Engineer: What surface does this minibinder cover on the UPF0250 protein DKW60_18310 from Pseudomonadota?

The target sequence is: MSEEQESLIDFPCDFMIKAMGKTDSDFHQNVVEIGHRHDPKFDVTRIVARESKNGTYTSLSVTVYAESKPHLDKIYQDLFDNEHVLWAL

The 71-residue starting binder is: QRERERRAYERELLRLLRRMRAQHRFIRSIEEAVEIWDEFGDPKDLEEVFSPEDARLMRLLVDYYKRFLAQ

Co-folded model of the target and the binder:
């Protein structure tokens, strides 16, 4: 009965995606563009950025308003399709 | 014995990674993920970057890489 765990998210909701990329790249700009494309309420207040110790990597905690599972899945797919996104958890 | 231990470790890691991917989460490169993990060594950064569940997965991944893939 583990299949219910995949459906525990109550949509619509604010959903936080934790993305990682290199600081010296288009990573941050690309994530902002993806967020804005999929969430009309998206703005800079939805992103919290934190740099790694040496500044090589930037963590973005991105909160998106997800209307459904297919909607959230498409956001993750766009993140995966962007090579500057090293992970999205 | 070492090969048997490695295969058991790999099975558990693969199971966790498949679950992560089924939830549409992903890690693009294990080698790079280890580098990132090492650069985010501050406990406060770990709280901001990783959920407790993700931290456990990353610790397993990093341990596996260092024990079996890095020379």
């Amino acid at each position: 009965m583990s299949e219910e765990q995949e459906s525990l998210i109550d949509f619509p909701c604010d959903f936080m995606i934790k993305a990682m990329g290199k600081t010296d790249s288009d990573f941050h700009q690309n994530v902002v563009e993806i967020g804005h494309r999929h969430d009309p309420k998206f703005d800079v207040t939805r992103i919290v950025a934190r740099e790694s110790k040496n500044g090589t990597y930037t963590s973005l905690s991105v909160t998106v308003y997800a209307e459904s599972k297919p909607h959230l899945d498409k956001i993750y797919q766009d993140l995966f399709d962007n090579e500057h996104v090293l992970w999205a958890l | 014995q070492r090969e048997r231990e490695r295969r058991a470790y790999e099975r558990e890691l693969l199971r966790l990674l498949r679950r992560m991917r089924a939830q549409h989460r992903f890690i693009r490169s294990i080698e790079e993920a280890v580098e990132i993990w090492d650069e985010f060594g501050d406990p406060k950064d770990l709280e901001e970057v990783f959920s407790p569940e993700d931290a456990r997965l990353m610790r397993l991944l990093v341990d596996y890489y260092k024990r079996f893939l890095a020379q």

Analyst: It covers a face made of strands, along with a neighbouring helix and loop. The binder's loop from His24 to Arg28 runs beside the target's last strand, Leu86 to Leu89, while its second helix lies across target Met20, Tyr57 and Trp87. All structures and binding outcomes here are computed, not measured. Each round is compared with the parent, the best design so far.

Engineer: Is the H24W variant predicted to be the better binder here?

Analyst: No, it is predicted to be far worse. Binder His24 hydrogen-bonds to target Asp73 and rests against Tyr76. The bulkier tryptophan may not fit, but the variant has no reliable modelled placement to confirm that.

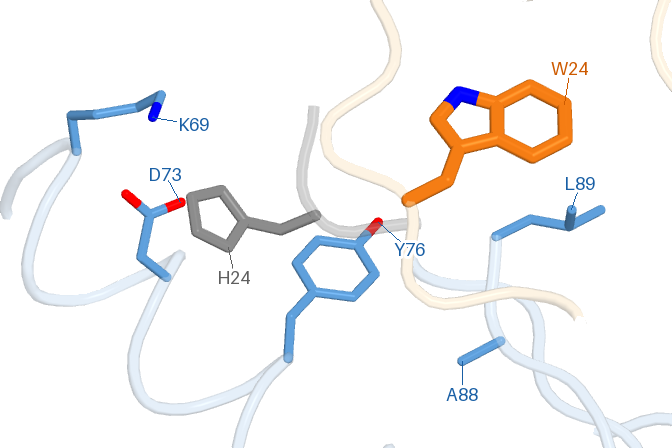
H24W near target Asp73 and Tyr76, with the old side chain gray, the new one orange and target residues blue. These views use one predicted model apiece and draw its polar contacts as dashes; only those that persist from model to model count as bonds in the text.

Engineer: Would M20Y/R25M outcompete the parent for the target?

Analyst: No, it is expected to lose. In the binder's first helix, Tyr20 meets target Leu89 more fully than methionine does. In the loop, however, Met25 keeps arginine's contact with Leu89 but loses target Tyr76, which may outweigh the gain.

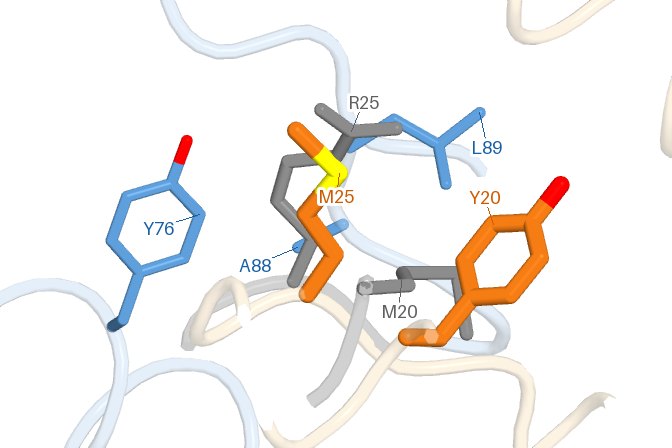
M20Y/R25M near target Tyr76, Ala88 and Leu89.

Engineer: Is R28Y/E32D/E39R/D45K worth making?

Analyst: Probably not; binding is predicted to fall sharply, with no dependable placement. In the parent, Arg28 hydrogen-bonds to the target backbone at Phe80, Asn82 and Val85, and Glu32 lies against target Tyr57 and Leu86. Binder Glu39 bonds to target Ser52 and Thr56, while Asp45 pairs with target Arg50. Reshaping the first pair and reversing the charges of the second could disrupt any of these.

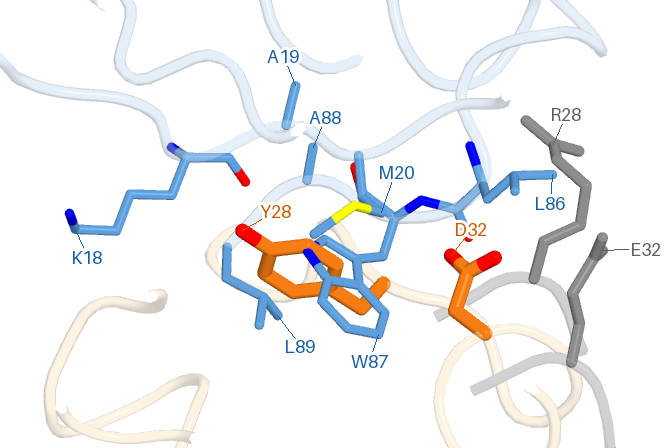
R28Y/E32D laid onto the parent's pose, near target Met20, Leu86 and Trp87.

Engineer: Is R21K/K44R likely to harm binding?

Analyst: No, it is predicted to be about neutral, so the parent stays. Both substitutions keep a positive charge. Binder Arg21 only grazes target Phe80, and Lys21 makes no lasting contact, nor does either residue at position 44. Binder Gln23 newly meets target Glu6, without evident benefit.

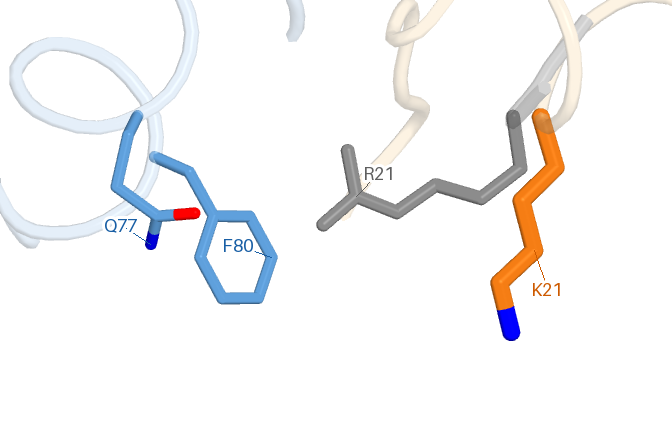
R21K near target Gln77 and Phe80.

Engineer: Is E35A/V49I predicted to bind better?

Analyst: Yes, it is predicted better and becomes the parent. Ala35, in the second helix, gives up glutamate's hydrogen bond to target Tyr57, but binder Glu32 takes over that partner. In the third helix, Val49 rests on target Ser59, whereas the larger Ile49 lightly reaches target Lys18, Met20, Ser59 and Trp87. That broader reach may help, though neither substitution is tested alone.

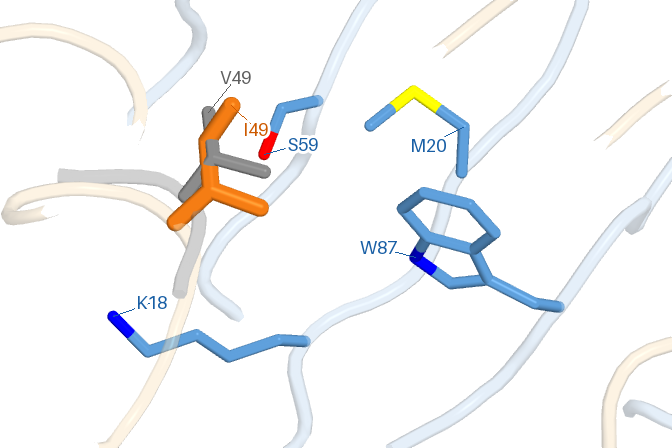
V49I near target Lys18, Met20, Ser59 and Trp87.

Engineer: Would I27L/A33D outcompete this parent?

Analyst: No, it is expected to lose badly, and its position on the target is uncertain. Binder Ile27 and Ala33 both lie against target Trp87. Burying aspartate's charge beside that ring is plausibly costly, and leucine's different branching may contribute.

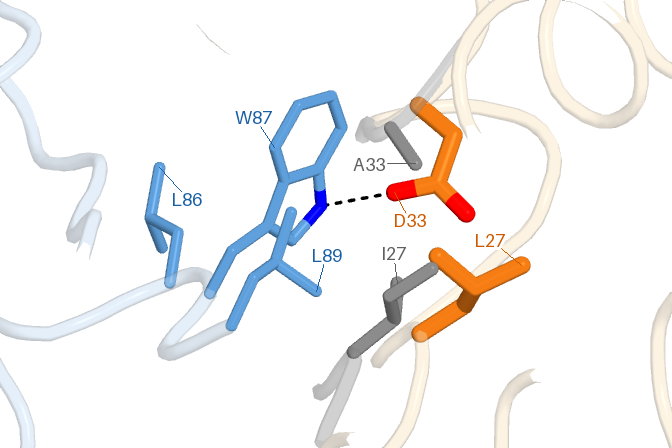
I27L/A33D near target Leu86, Trp87 and Leu89.

Engineer: What about A22G/F26L/S29N/F40M? Worth it?

Analyst: Probably not; a large drop in binding is predicted. Binder Phe26 nestles among target Leu79, Phe80, Val85, Trp87 and Ala88. Leu26 keeps only Phe80 and the backbone hydrogen bond to Ala88. Binder Met40 loses phenylalanine's contacts with target Arg50 and Glu51, and binder Ile27 and Ala33 leave Trp87. Gly22 gains a backbone bond to target Glu6, while Asn29 loses a faint touch on target Leu86. Reduced aromatic packing is a plausible cause.

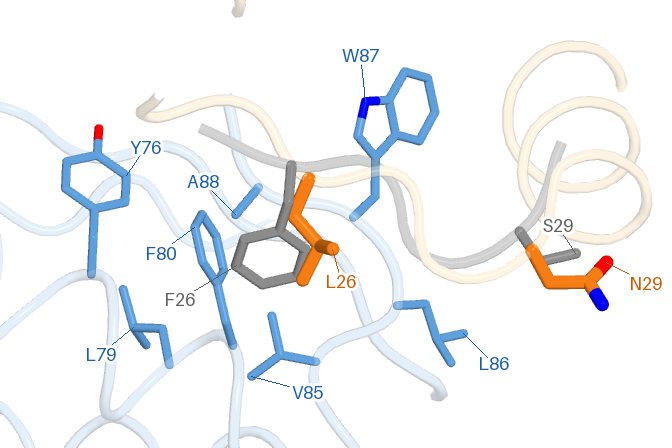
F26L/S29N near target Leu79, Phe80, Leu86 and Trp87.

Engineer: Is I27V likely to be harmful?

Analyst: Yes, weaker binding is predicted. Valine still meets target Trp87, and binder Phe40 and Met58 even gain contacts with target Ser59 and Leu89, respectively. The contacts do not explain the loss; perhaps isoleucine's extra carbon fills the space better.

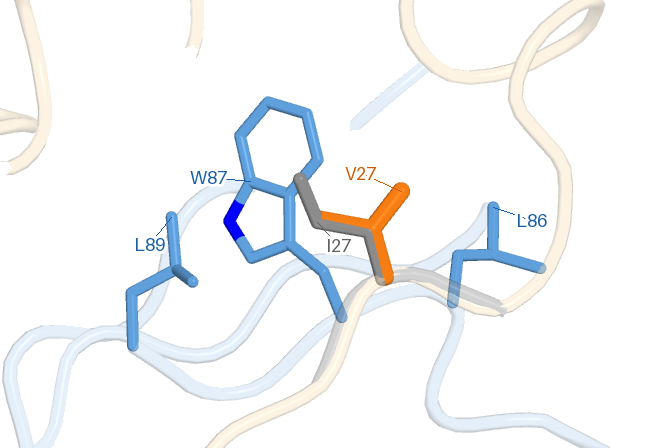
I27V near target Leu86, Trp87 and Leu89.

Engineer: Is I27V/F50N predicted to be the better binder?

Analyst: No, it is predicted worse. Val27 again keeps target Trp87. In the loop after the binder's third helix, Phe50 covers target Trp87 and Leu89, whereas polar Asn50 meets target Phe15 instead. Since I27V is unfavorable alone, the effect of F50N is unclear.

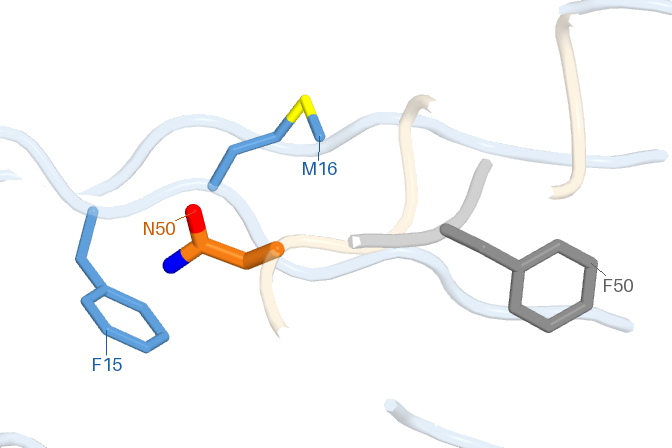
F50N near target Phe15 and Met16, with the old binder laid onto the new pose.

Engineer: Would D38A/E48N beat the parent to the target?

Analyst: No, the prediction is that it would lose. Binder position 38 makes no lasting contact either way. In the third helix, Glu48 has a backbone hydrogen bond to target Lys18, while Asn48 only brushes target Arg50. Losing that bond may matter, as may removing negative charge, despite a new contact between binder Met20 and target Leu89.

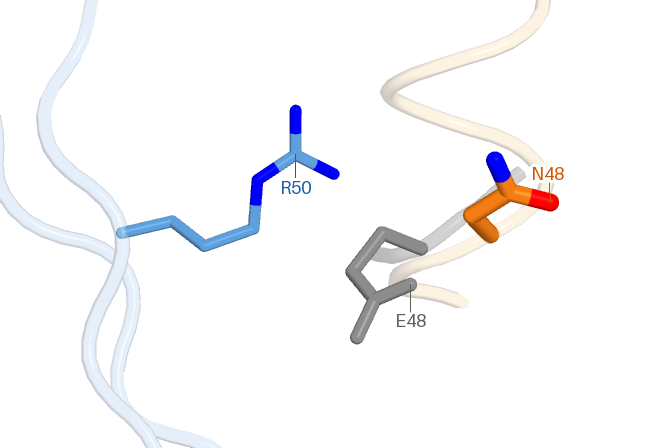
E48N near target Arg50.

Engineer: Is A22K/A35G worthwhile?

Analyst: Probably not; binding is predicted to fall. Neither alanine nor lysine at binder position 22 engages the target steadily, and Gly35 loses alanine's light touch on target Tyr57, although binder Ile49 settles against target Ser59. Glycine may loosen the second helix, which the contacts cannot establish.

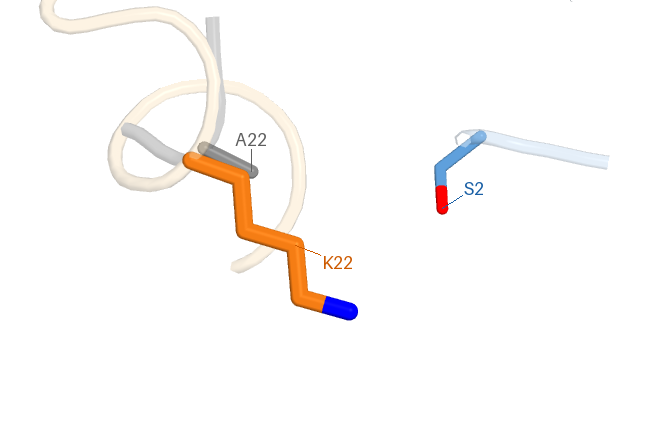
A22K near target Ser2.

Engineer: Is A35E/I36T/E48K/I49V likely to hurt binding?

Analyst: Yes, it is predicted to be harmful. It reverts both inherited substitutions, so target Tyr57 bonds to binder Glu35 instead of Glu32, while Val49 lies on target Ser59 and Trp87. Binder Thr36 trades isoleucine's packing against target Leu86 and Trp87 for a hydrogen bond to Trp87. Lys48 puts a positive charge near target Arg50. Any of these could contribute.

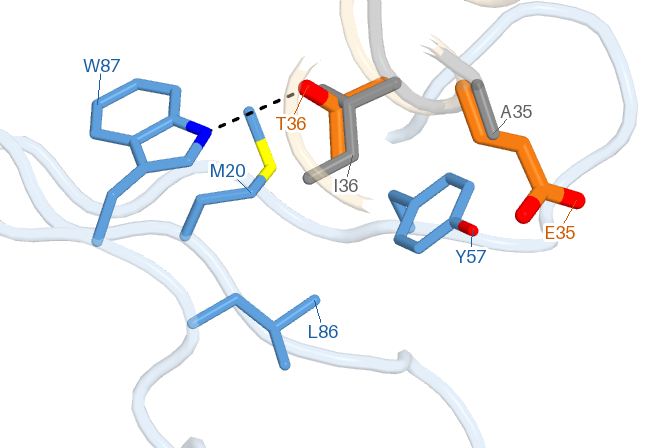
I36T/A35E near target Met20, Tyr57, Leu86 and Trp87.

Engineer: Is F26H/E39K predicted to improve on the parent?

Analyst: No, it is predicted far worse, with no trustworthy bound arrangement. Histidine brings polarity to the hydrophobic pocket that binder Phe26 occupies. Lysine cannot accept hydrogen bonds as binder Glu39 can from target Ser52 and Thr56. Either change could be responsible.

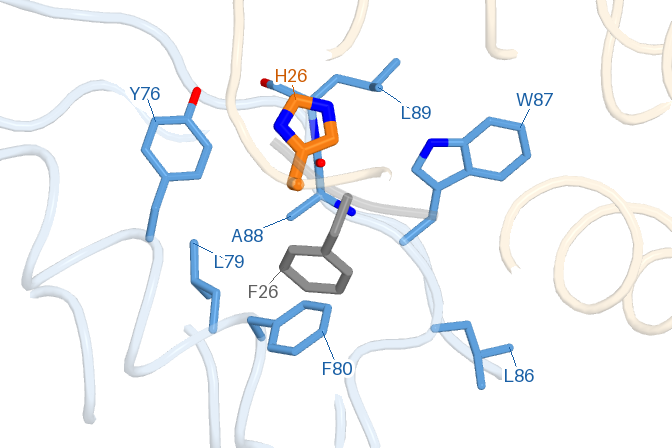
F26H near target Leu79, Phe80, Trp87 and Ala88.

Engineer: Would F26M/D54R outcompete the parent?

Analyst: No, it is expected to lose by a wide margin, and it cannot be placed reliably. Methionine is hydrophobic but lacks the flat ring that binder Phe26 sets into the pocket. Asp54, in the fourth helix, only skims target Leu89, yet reversing its charge may also matter.

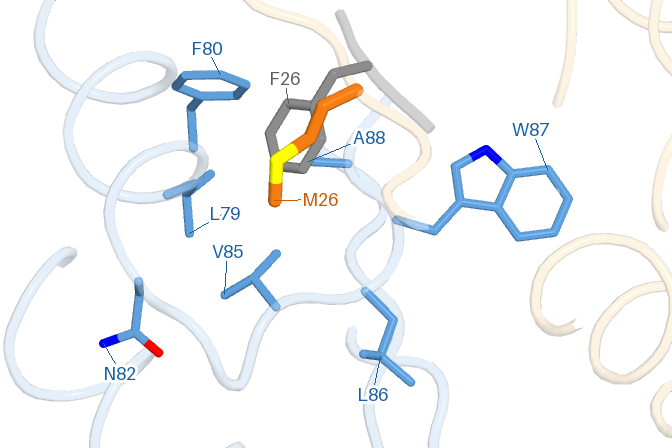
F26M near target Leu79, Phe80, Val85 and Trp87.

Engineer: How about H24G/I30P/W37Y/F50L? Is that worth it?

Analyst: Probably, yes. A gain in binding is predicted, and all four substitutions carry forward. Gly24 loses histidine's bond to target Asp73 and only grazes Tyr76. Leu50 replaces phenylalanine's packing on target Trp87 and Leu89 with light touches on Lys18 and Leu89. Positions 30 and 37 make no lasting contact before or after. Meanwhile, binder Met20 and Arg21 settle against target Leu89 and Phe80, though binder Glu48 loses its bond to Lys18. Glycine might ease the loop's turn and proline might steady the start of the second helix, but the contacts give no clear explanation.

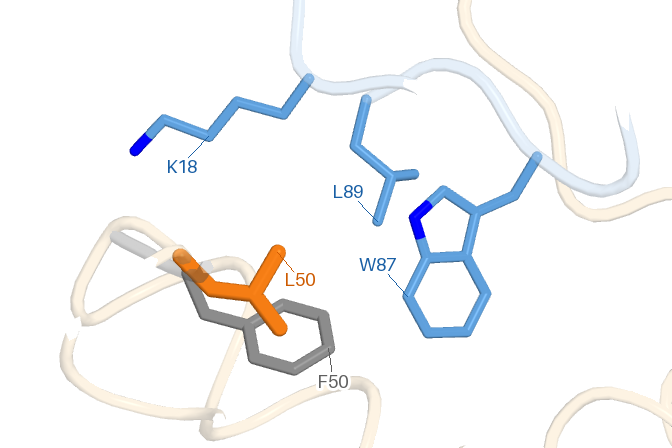
F50L near target Lys18, Trp87 and Leu89.

Engineer: Is F26L/E48A likely to damage binding?

Analyst: Yes, severe harm is predicted. Leu26 again keeps only target Phe80 and the backbone bond to Ala88, and Ala48 loses the salt bridge that Glu48 makes with target Arg50 in this parent. An underfilled pocket is the likelier cause, since every variant replacing Phe26 fares far worse, though each carries other substitutions.

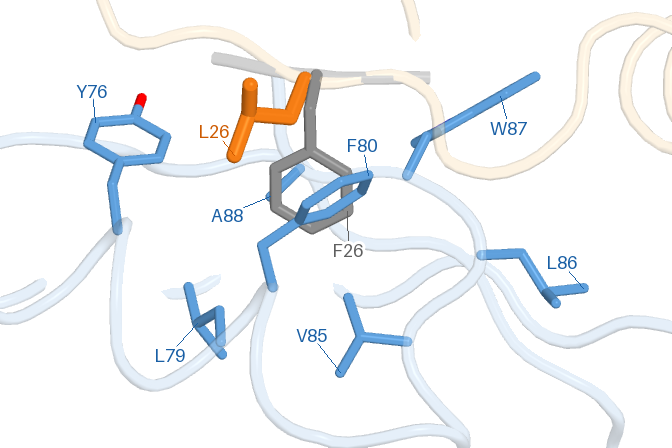
F26L near target Leu79, Phe80, Val85 and Trp87.

Engineer: Is E48L predicted to be the better binder?

Analyst: Yes, it is predicted better and becomes the parent. Leu48 gives up the salt bridge but lies against target Arg50 and regains the backbone hydrogen bond to Lys18. Binder Glu39 also gains a bond to the backbone of target Asn54. Leucine may suit arginine's hydrocarbon stem, which alanine and asparagine hardly reach and lysine meets with a repelling charge.

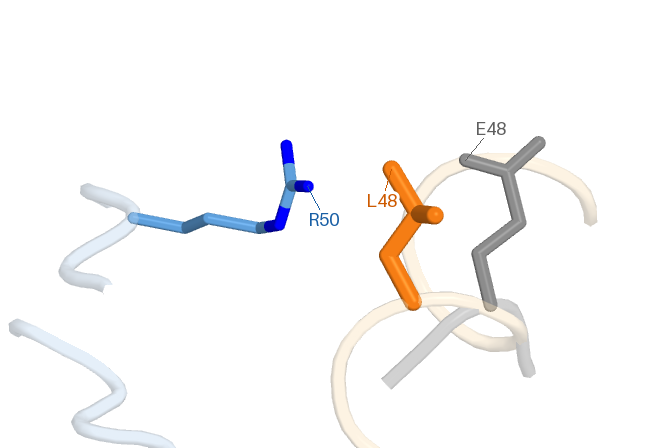
E48L near target Arg50.

Engineer: Would I36T outcompete that parent?

Analyst: No, it is expected to lose. Binder Ile36 sits among target Met20, Tyr57, Leu86 and Trp87. Threonine keeps the first two and hydrogen-bonds to Trp87, but no longer packs against it or Leu86. Binder Ala33 also leaves Trp87, and Glu32 loses a salt bridge to target Lys22. The new bond apparently cannot repay the lost hydrophobic fit.

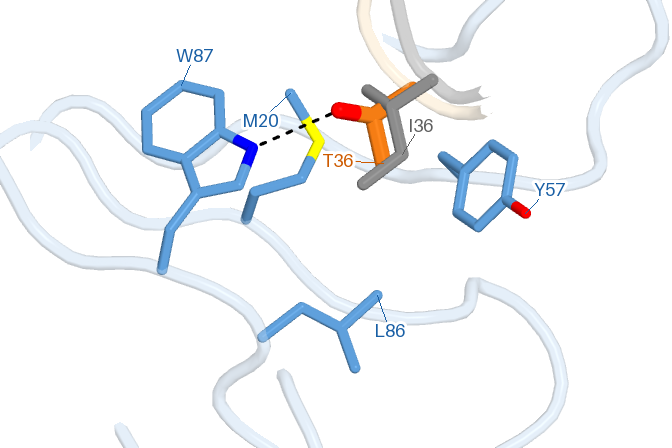
I36T near target Met20, Tyr57, Leu86 and Trp87.

Engineer: Which design comes out best overall?

Analyst: The one carrying H24G/I30P/E35A/W37Y/E48L/V49I/F50L. It is predicted to bind far better than the starting design, and its interface is modelled with confidence.

Its sequence is: QRERERRAYERELLRLLRRMRAQGRFIRSPEEAVAIYDEFGDPKDLELILSPEDARLMRLLVDYYKRFLAQ

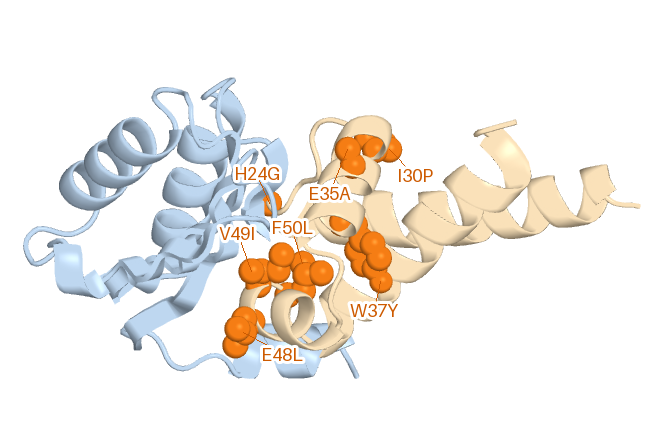
The final complex, with the target pale blue, the binder pale orange and side chains that differ from the start as orange spheres.

Engineer: So what does this target want from a binder?

Analyst: The predictions favor close hydrophobic packing around target Trp87. That means phenylalanine at binder position 26 for the pocket by target Leu79 and Phe80, isoleucine at 27 and 36, and probably a small nonpolar residue at 33. Binder Phe40 extends the cover over target Met20, and leucine is preferred to glutamate at 48, beside target Arg50.

Around that core, the favored design keeps binder Arg28 bonded to the target backbone, Glu32 paired with target Lys22 and Tyr57, and Glu39 holding the target from Ser52 to Thr56.

The predictions most directly discourage valine at 27, threonine at 36 and tryptophan at 24, where glycine is accommodated. Combined substitutions also argue, less conclusively, against replacing Phe26, putting a charge at 33 or making position 39 positive.